# Fitting a nanobody to a tRNA-specific adenosine deaminase

How can one binder satisfy exposed backbone, greasy side chains and scattered charges at once? That is the problem posed by this site on the tRNA-specific adenosine deaminase of an Alphaproteobacteria bacterium, where strands, helices and loops meet. All structures and binding effects here are computed predictions, not experimental findings.

Target sequence: MFVKVKKYWSKRVEYNMNEYFMKLALDLAKKSFKQNEIPVGCVLVNDKNEIISCASNSMVKNHDPTSHAEIVAIRKACKKLKTTKLLNFSIYTTLEPCLMCESLIISVGIKKIYFGAFSDNVKIHKRKIKNYFSSNNNYEFFGGFKEKECSDLIINALEKKR

Starting nanobody: QVQLQESGGGLVQAGGSLRLSCAVSGSGFTINQTDWYRQAPGKQRELVASLLGEDITFYADSVKGRFTITRDNAKNTVYLQMNSLKPEDTAVYYCHAVGYRRSDLTKVYEYWGQGTQVTVSS

Predicted starting complex, target first:
Amino acid sequence: MFVKVKKYWSKRVEYNMNEYFMKLALDLAKKSFKQNEIPVGCVLVNDKNEIISCASNSMVKNHDPTSHAEIVAIRKACKKLKTTKLLNFSIYTTLEPCLMCESLIISVGIKKIYFGAFSDNVKIHKRKIKNYFSSNNNYEFFGGFKEKECSDLIINALEKKR
Amino acid sequence: QVQLQESGGGLVQAGGSLRLSCAVSGSGFTINQTDWYRQAPGKQRELVASLLGEDITFYADSVKGRFTITRDNAKNTVYLQMNSLKPEDTAVYYCHAVGYRRSDLTKVYEYWGQGTQVTVSS
């Protein structure tokens, strides 16, 4: 007569928070790969771990060389929140930010930057300046999250465009 | 404990509409992401719709323009509005959620519902 209610408790799967946000960014990058873009994805998170915006590379779609995932995500967040500052935000991007993206990230006050692939390792927009602009001033760059997956996706996309 | 309970499935004629609900229960759980998956007999479970944060949505190409995912934060419930249903939409639909507990901001957890059957007759 009675149904066993608790037998369908879902199998709990546990992730590190930073790994989770990088996985989301990677999933966005995979979608942009299918859209003939260089596959970069980006997620912006506030200090309560709420996802505020995300984006993927849109340079080809928009005919706009500045439409990198990071730029698009920051612009979306600023428009949504009606502000030009993103204090206490974290940014998760599948590729090391180029100097343009880094400059915007610093300008809006994002101090925690997580990235996957190193630009030197995937041979894209090599950094001529080896230090980040805001060295020693509360800006933290953390690379290598899901590095192999992020790198392989970009390498495959560059090979296919040949 | 977090529980996801789907409802709103059933039998519907092609061209008709259904609204699926997924009630999320469990104190202290904050949702980052909710998804609807479906699994037809003999096929792999596939993503149908995603809602990231408050308003960021993604849809499978096969349902784009026909299905809409929304969330009511006051009721802690996720909806899938399914319009212009086709026989190919026949499947068990699963609610899926990823979130965290305020007591531990270093971890996220994912949970699955039990599924609700949707059958679309021609």

Numbering runs sequentially along each chain, without an antibody scheme. Every replacement is in the nanobody, and each variant is compared with the parent sequence, the best design so far.

## Asn32Arg

Does the Asn32Arg variant bind more tightly or more loosely than the parent sequence? Far more loosely, by prediction. In CDR1, asparagine rests against target Tyr20 and hydrogen-bonds to the backbone of target Asn49. With arginine, no reliable binding geometry emerges, perhaps because a long, charged side chain fits poorly here.

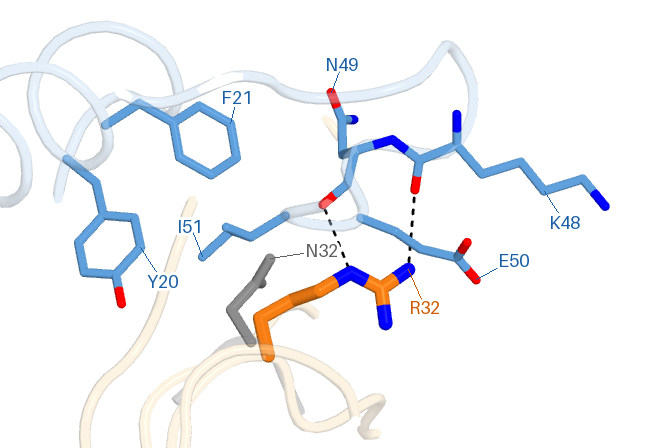
Asn32Arg, with the old side chain gray, the new one orange, and target residues including Tyr20, Asn49 and Ile51 blue. Here and below, any dashes link polar atoms that lie close in one sampled model; only those that persist from model to model count as bonds in the text.

## Glu110Gln

What should Glu110Gln do to binding? It is predicted to weaken it. This CDR3 glutamate pairs backbone to backbone with target Val13 and touches target Val13 and Tyr15. Glutamine keeps the shape without the charge, yet the variant cannot be placed with confidence, suggesting that the charge matters.

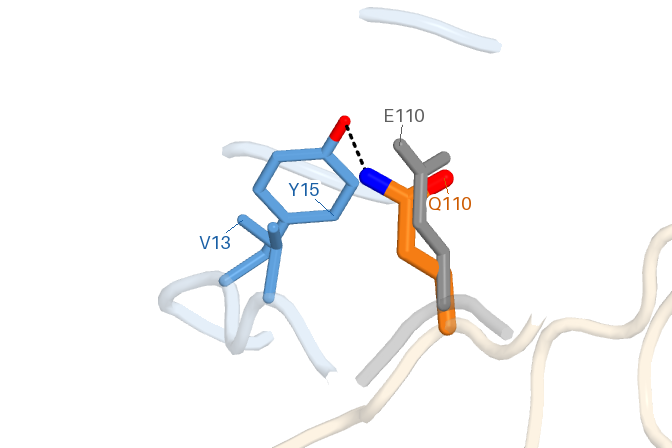
Glu110Gln beside target Val13 and Tyr15.

## Asn32Leu

Does Asn32Leu at least match the parent sequence? Yes, and it surpasses it in predicted binding. Leucine gives up the hydrogen bond to target Asn49 but stays against target Tyr20, whose ring may prefer a nonpolar neighbor. Leu32 is carried forward.

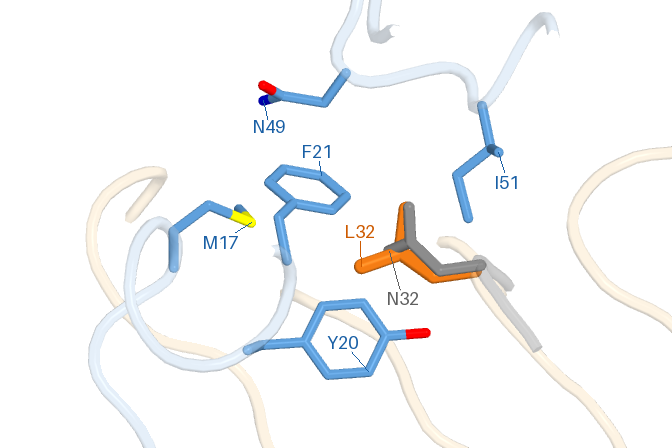
Asn32Leu among target Met17, Tyr20, Asn49 and Ile51.

## Lys107Arg

Is Lys107Arg an improvement or a regression? Neither; its computed binding is on par. Both side chains lie against target Glu14 and form a salt bridge with it, so either positive group appears to serve this CDR3 position. Lys107 stays.

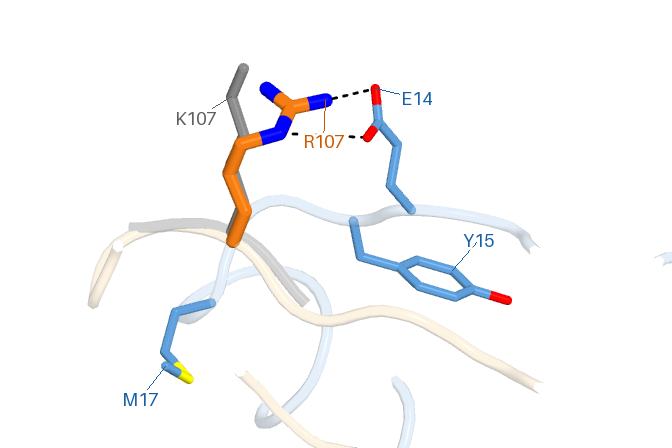
Lys107Arg with target Glu14, Tyr15 and Met17.

## Tyr100Lys

Could Tyr100Lys boost binding? No, predicted binding stays level. Like the CDR3 tyrosine, lysine touches target Met17 and Asn49 and hydrogen-bonds to the backbone of target Lys48, so the ring seems dispensable. Binder Leu32 loses contact with target Tyr20, at no evident net cost. Tyr100 stays.

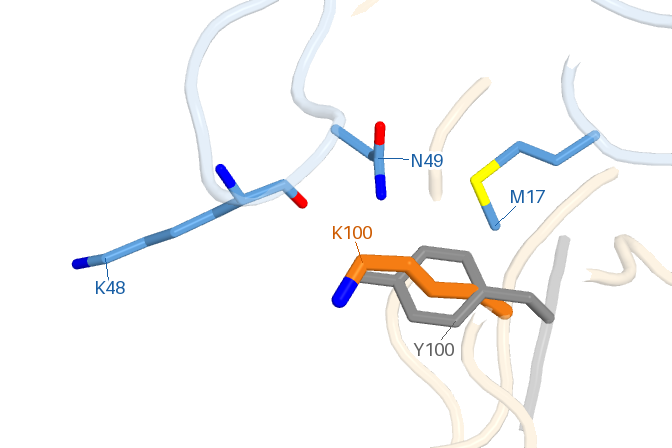
Tyr100Lys with target Met17, Lys48 and Asn49.

## Val108Leu

Does Val108Leu tighten or loosen binding? It loosens predicted binding greatly. Both CDR3 residues pair with the backbone of target Tyr15 and nestle against target Tyr15, Met17 and Tyr20. Binder Leu52 gains contact with target Ile51, but binder Thr106 loses its backbone hydrogen bond to target Met17. The added bulk may pry the loop away.

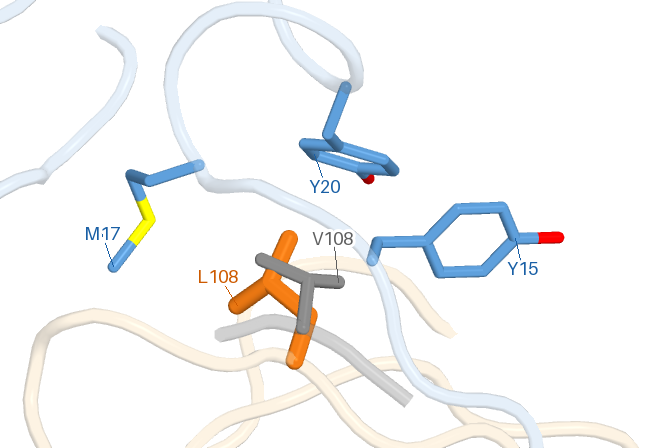
Val108Leu among target Tyr15, Met17 and Tyr20.

## Leu32Val

What effect should we expect from Leu32Val? Weaker binding, the prediction says. Valine keeps leucine's contact with target Tyr20 and adds target Ile51, so the contacts alone do not explain the decline. Its shorter, beta-branched shape may fill the space less well.

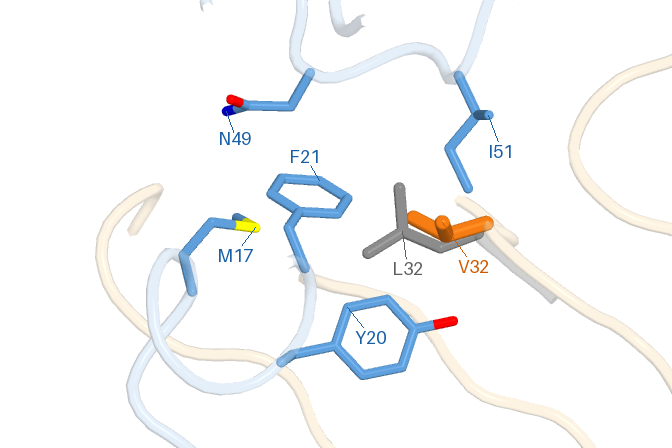
Leu32Val near target Met17, Tyr20 and Ile51.

## Leu52Ile and Leu105Pro

Does the variant with Leu52Ile and Leu105Pro clear the bar set by the parent sequence? Yes, its predicted binding is stronger. In CDR2, isoleucine retains contact with target Leu24 and also reaches target Ile51. In CDR3, leucine only grazes target Met17, while proline brushes target Met17 and Asn49 and may stiffen the loop. Both replacements are carried forward, and neither can take sole credit.

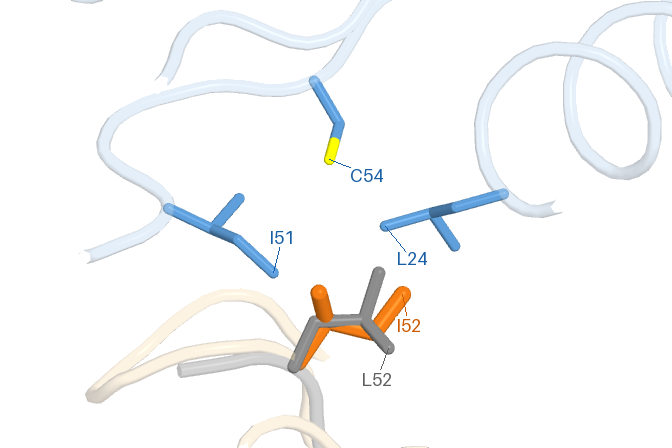
Leu52Ile with target Leu24, Ile51 and Cys54.

## Leu32Ala

Is Leu32Ala a step forward or back? A step back in modelled binding. Leucine sits firmly against target Tyr20, whereas alanine only skims target Tyr20 and Ile51. A methyl group is probably too small to cover this patch.

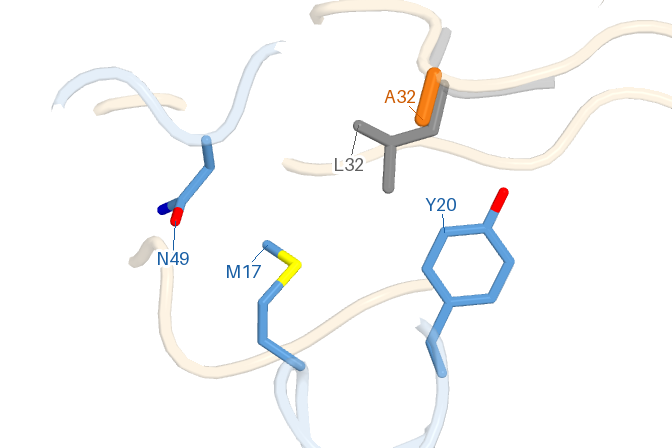
Leu32Ala near target Met17, Tyr20 and Asn49.

## Glu110Arg

Might Glu110Arg raise affinity? No, it is expected to reduce it. In this parent sequence, glutamate hydrogen-bonds to target Tyr15 in addition to its earlier contacts with target Val13 and Tyr15. Arginine holds no lasting contact with the target. Together with the glutamine variant, this suggests a preference for a carboxylate.

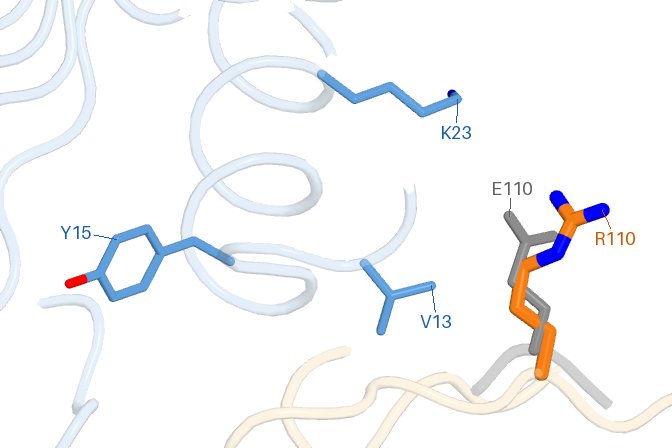
Glu110Arg with target Val13, Tyr15 and Lys23.

## Val108Ala

Does the Val108Ala variant hold the target more tightly or more loosely? More tightly, as computed. Alanine preserves the backbone bond with target Tyr15 and the contacts with target Met17 and Tyr20. Binder Leu32 now reaches target Met17 and Ile51, and the backbone of binder Pro105 hydrogen-bonds to target Asn49. A smaller side chain seems to let the surfaces settle closer. Ala108 is carried forward.

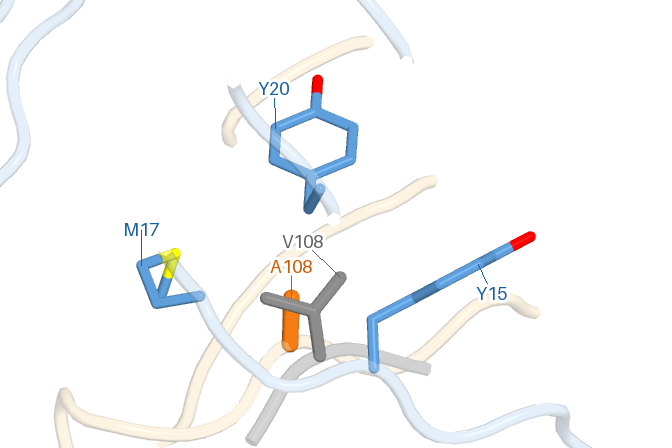
Val108Ala among target Tyr15, Met17 and Tyr20.

## Ala108Met

What would Ala108Met do to binding strength? It is predicted to weaken it sharply. Methionine keeps alanine's contacts and also leans on target Tyr15. However, binder Leu32 loses target Met17 and Ile51, and binder Tyr100 loses target Asn49. As with leucine, bulk here appears to cost contacts elsewhere.

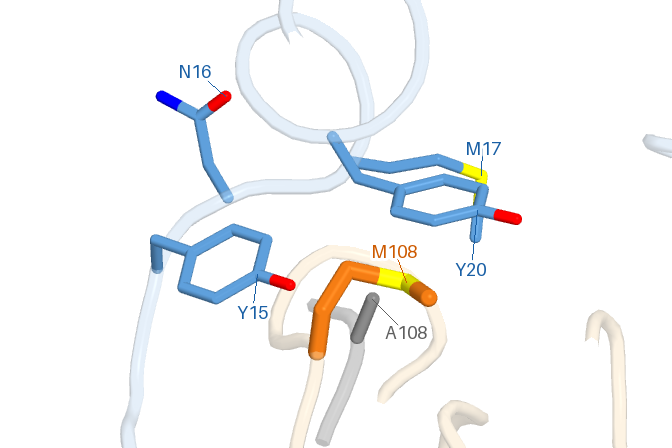
Ala108Met among target Tyr15, Asn16, Met17 and Tyr20.

## Gln33Thr and Ile56Thr

Is the variant with Gln33Thr and Ile56Thr at least as good as the parent sequence? No, its predicted binding falls short. In CDR1, Thr33 keeps the hydrogen bond to target Tyr20 and adds packing against target Tyr20 and Leu24. In CDR2, the more polar Thr56 retains target Cys54 but loses target Ser53. Binder Ile52 gains target Cys54, while binder Ala108 loses target Tyr20. The effects of the two replacements cannot be separated.

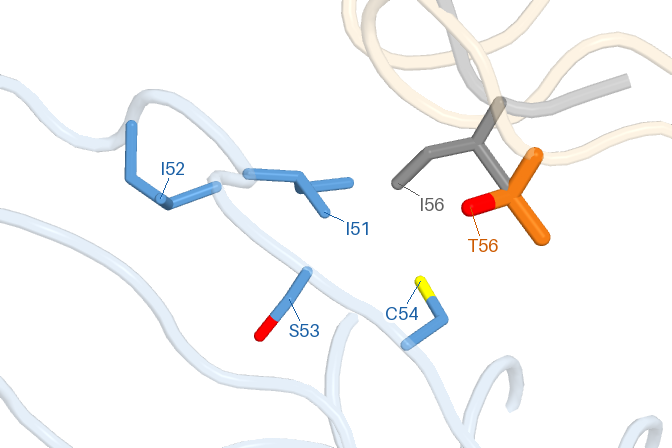
Ile56Thr beside target Ile51, Ile52, Ser53 and Cys54.

## Tyr111Leu

Is Tyr111Leu a gain or a loss? Neither; modelled binding is about the same. Leucine takes over tyrosine's contact with target Arg12, although binder Tyr109 loses its own contact with that arginine. An aromatic ring seems optional at this end of CDR3. Tyr111 stays.

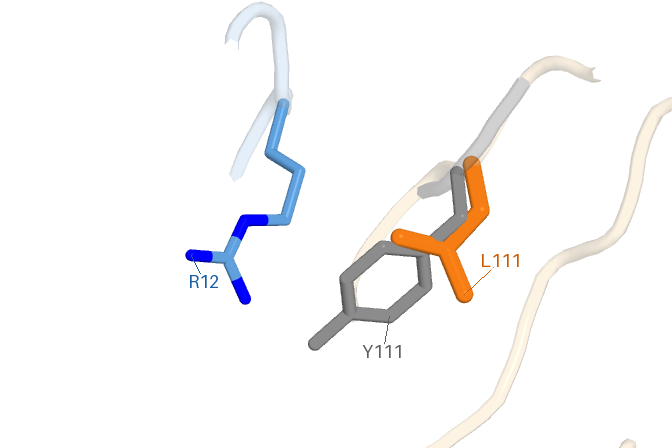
Tyr111Leu beside target Arg12.

## Ile52Tyr

Could Ile52Tyr strengthen binding? No, predicted binding drops steeply. Tyrosine still touches target Leu24, but both it and binder Leu32 lose target Ile51. The large ring probably fits poorly in a space that accepts leucine or isoleucine.

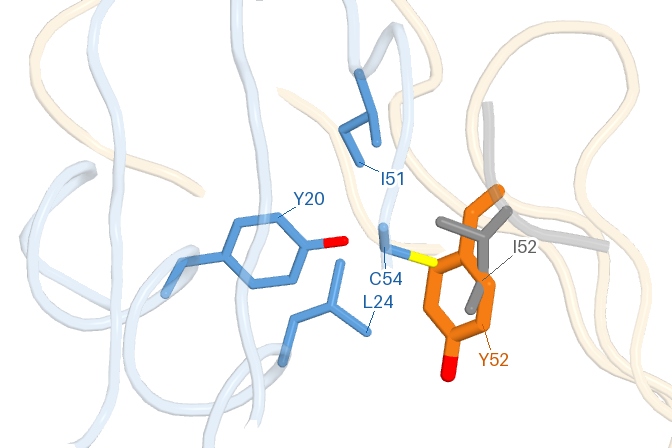
Ile52Tyr with target Tyr20, Leu24, Ile51 and Cys54.

## Leu32Asn

Is binding tighter or looser with Leu32Asn? Looser, by prediction. Asparagine recovers its hydrogen bond to the backbone of target Asn49 and keeps target Tyr20, but lacks leucine's contacts with target Met17 and Ile51. Nonpolar coverage appears to be worth more than that bond.

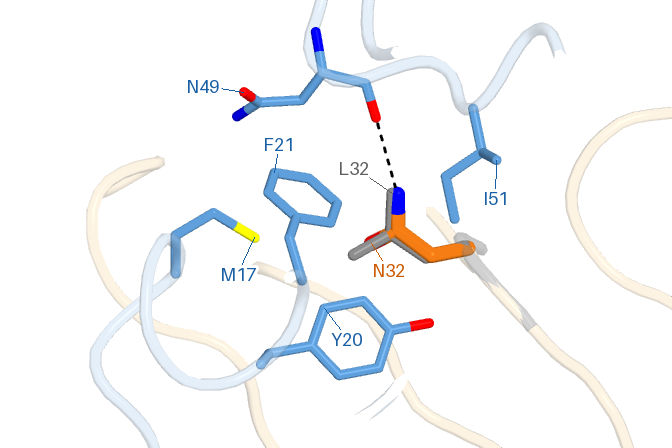
Leu32Asn among target Met17, Tyr20, Asn49 and Ile51.

## Tyr100Ile

Does Tyr100Ile measure up to the parent sequence? No, its computed binding falls far short. Isoleucine touches target Met17 but loses target Asn49 and the hydrogen bond to target Lys48. Binder Leu32 also parts from target Met17 and Ile51. Tyrosine and lysine both offer reach and a hydrogen-bond donor, which may be what isoleucine is missing.

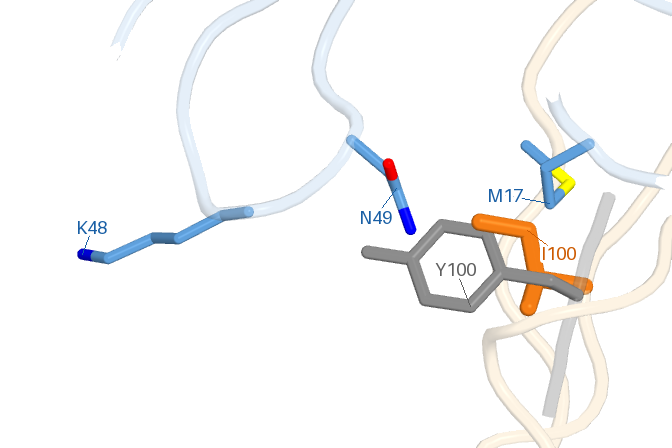
Tyr100Ile with target Met17, Lys48 and Asn49.

## What this target wants from a binder

The best design combines Asn32Leu, Leu52Ile, Leu105Pro and Val108Ala. It is predicted to bind far better than the starting nanobody, through a confidently modelled interface.

Final sequence: QVQLQESGGGLVQAGGSLRLSCAVSGSGFTILQTDWYRQAPGKQRELVASLIGEDITFYADSVKGRFTITRDNAKNTVYLQMNSLKPEDTAVYYCHAVGYRRSDPTKAYEYWGQGTQVTVSS

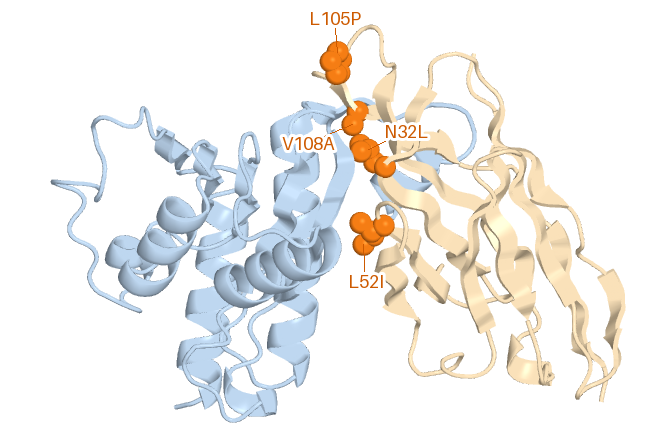
The final complex, with the target pale blue, the binder pale orange and side chains that differ from the start as orange spheres.

The predictions favor a CDR3 lying close along the target, with binder Thr106, Ala108 and Glu110 bonded to the backbone of target Met17, Tyr15 and Val13. Within that loop, they favor a small side chain at 108, glutamate at 110 and a long hydrogen-bond donor at 100. Lysine or arginine at 107 can pair with target Glu14, and position 111 accepts tyrosine or leucine.

Over the target patch of Met17, Tyr20, Leu24 and Ile51, they favor medium-sized aliphatic binder residues: Leu32, and Ile52 as introduced alongside Pro105. Binder Gln33 and Ile56 fare better than a pair of threonines. The salt bridge from binder Asp55 to target Lys80 remains in the final design, though its value is untested.

The predictions argue against bulk at 108, tyrosine at 52, short, polar or charged side chains at 32, isoleucine at 100 and loss of the acid at 110. A replacement that keeps or adds contacts of its own can still cost others across the interface.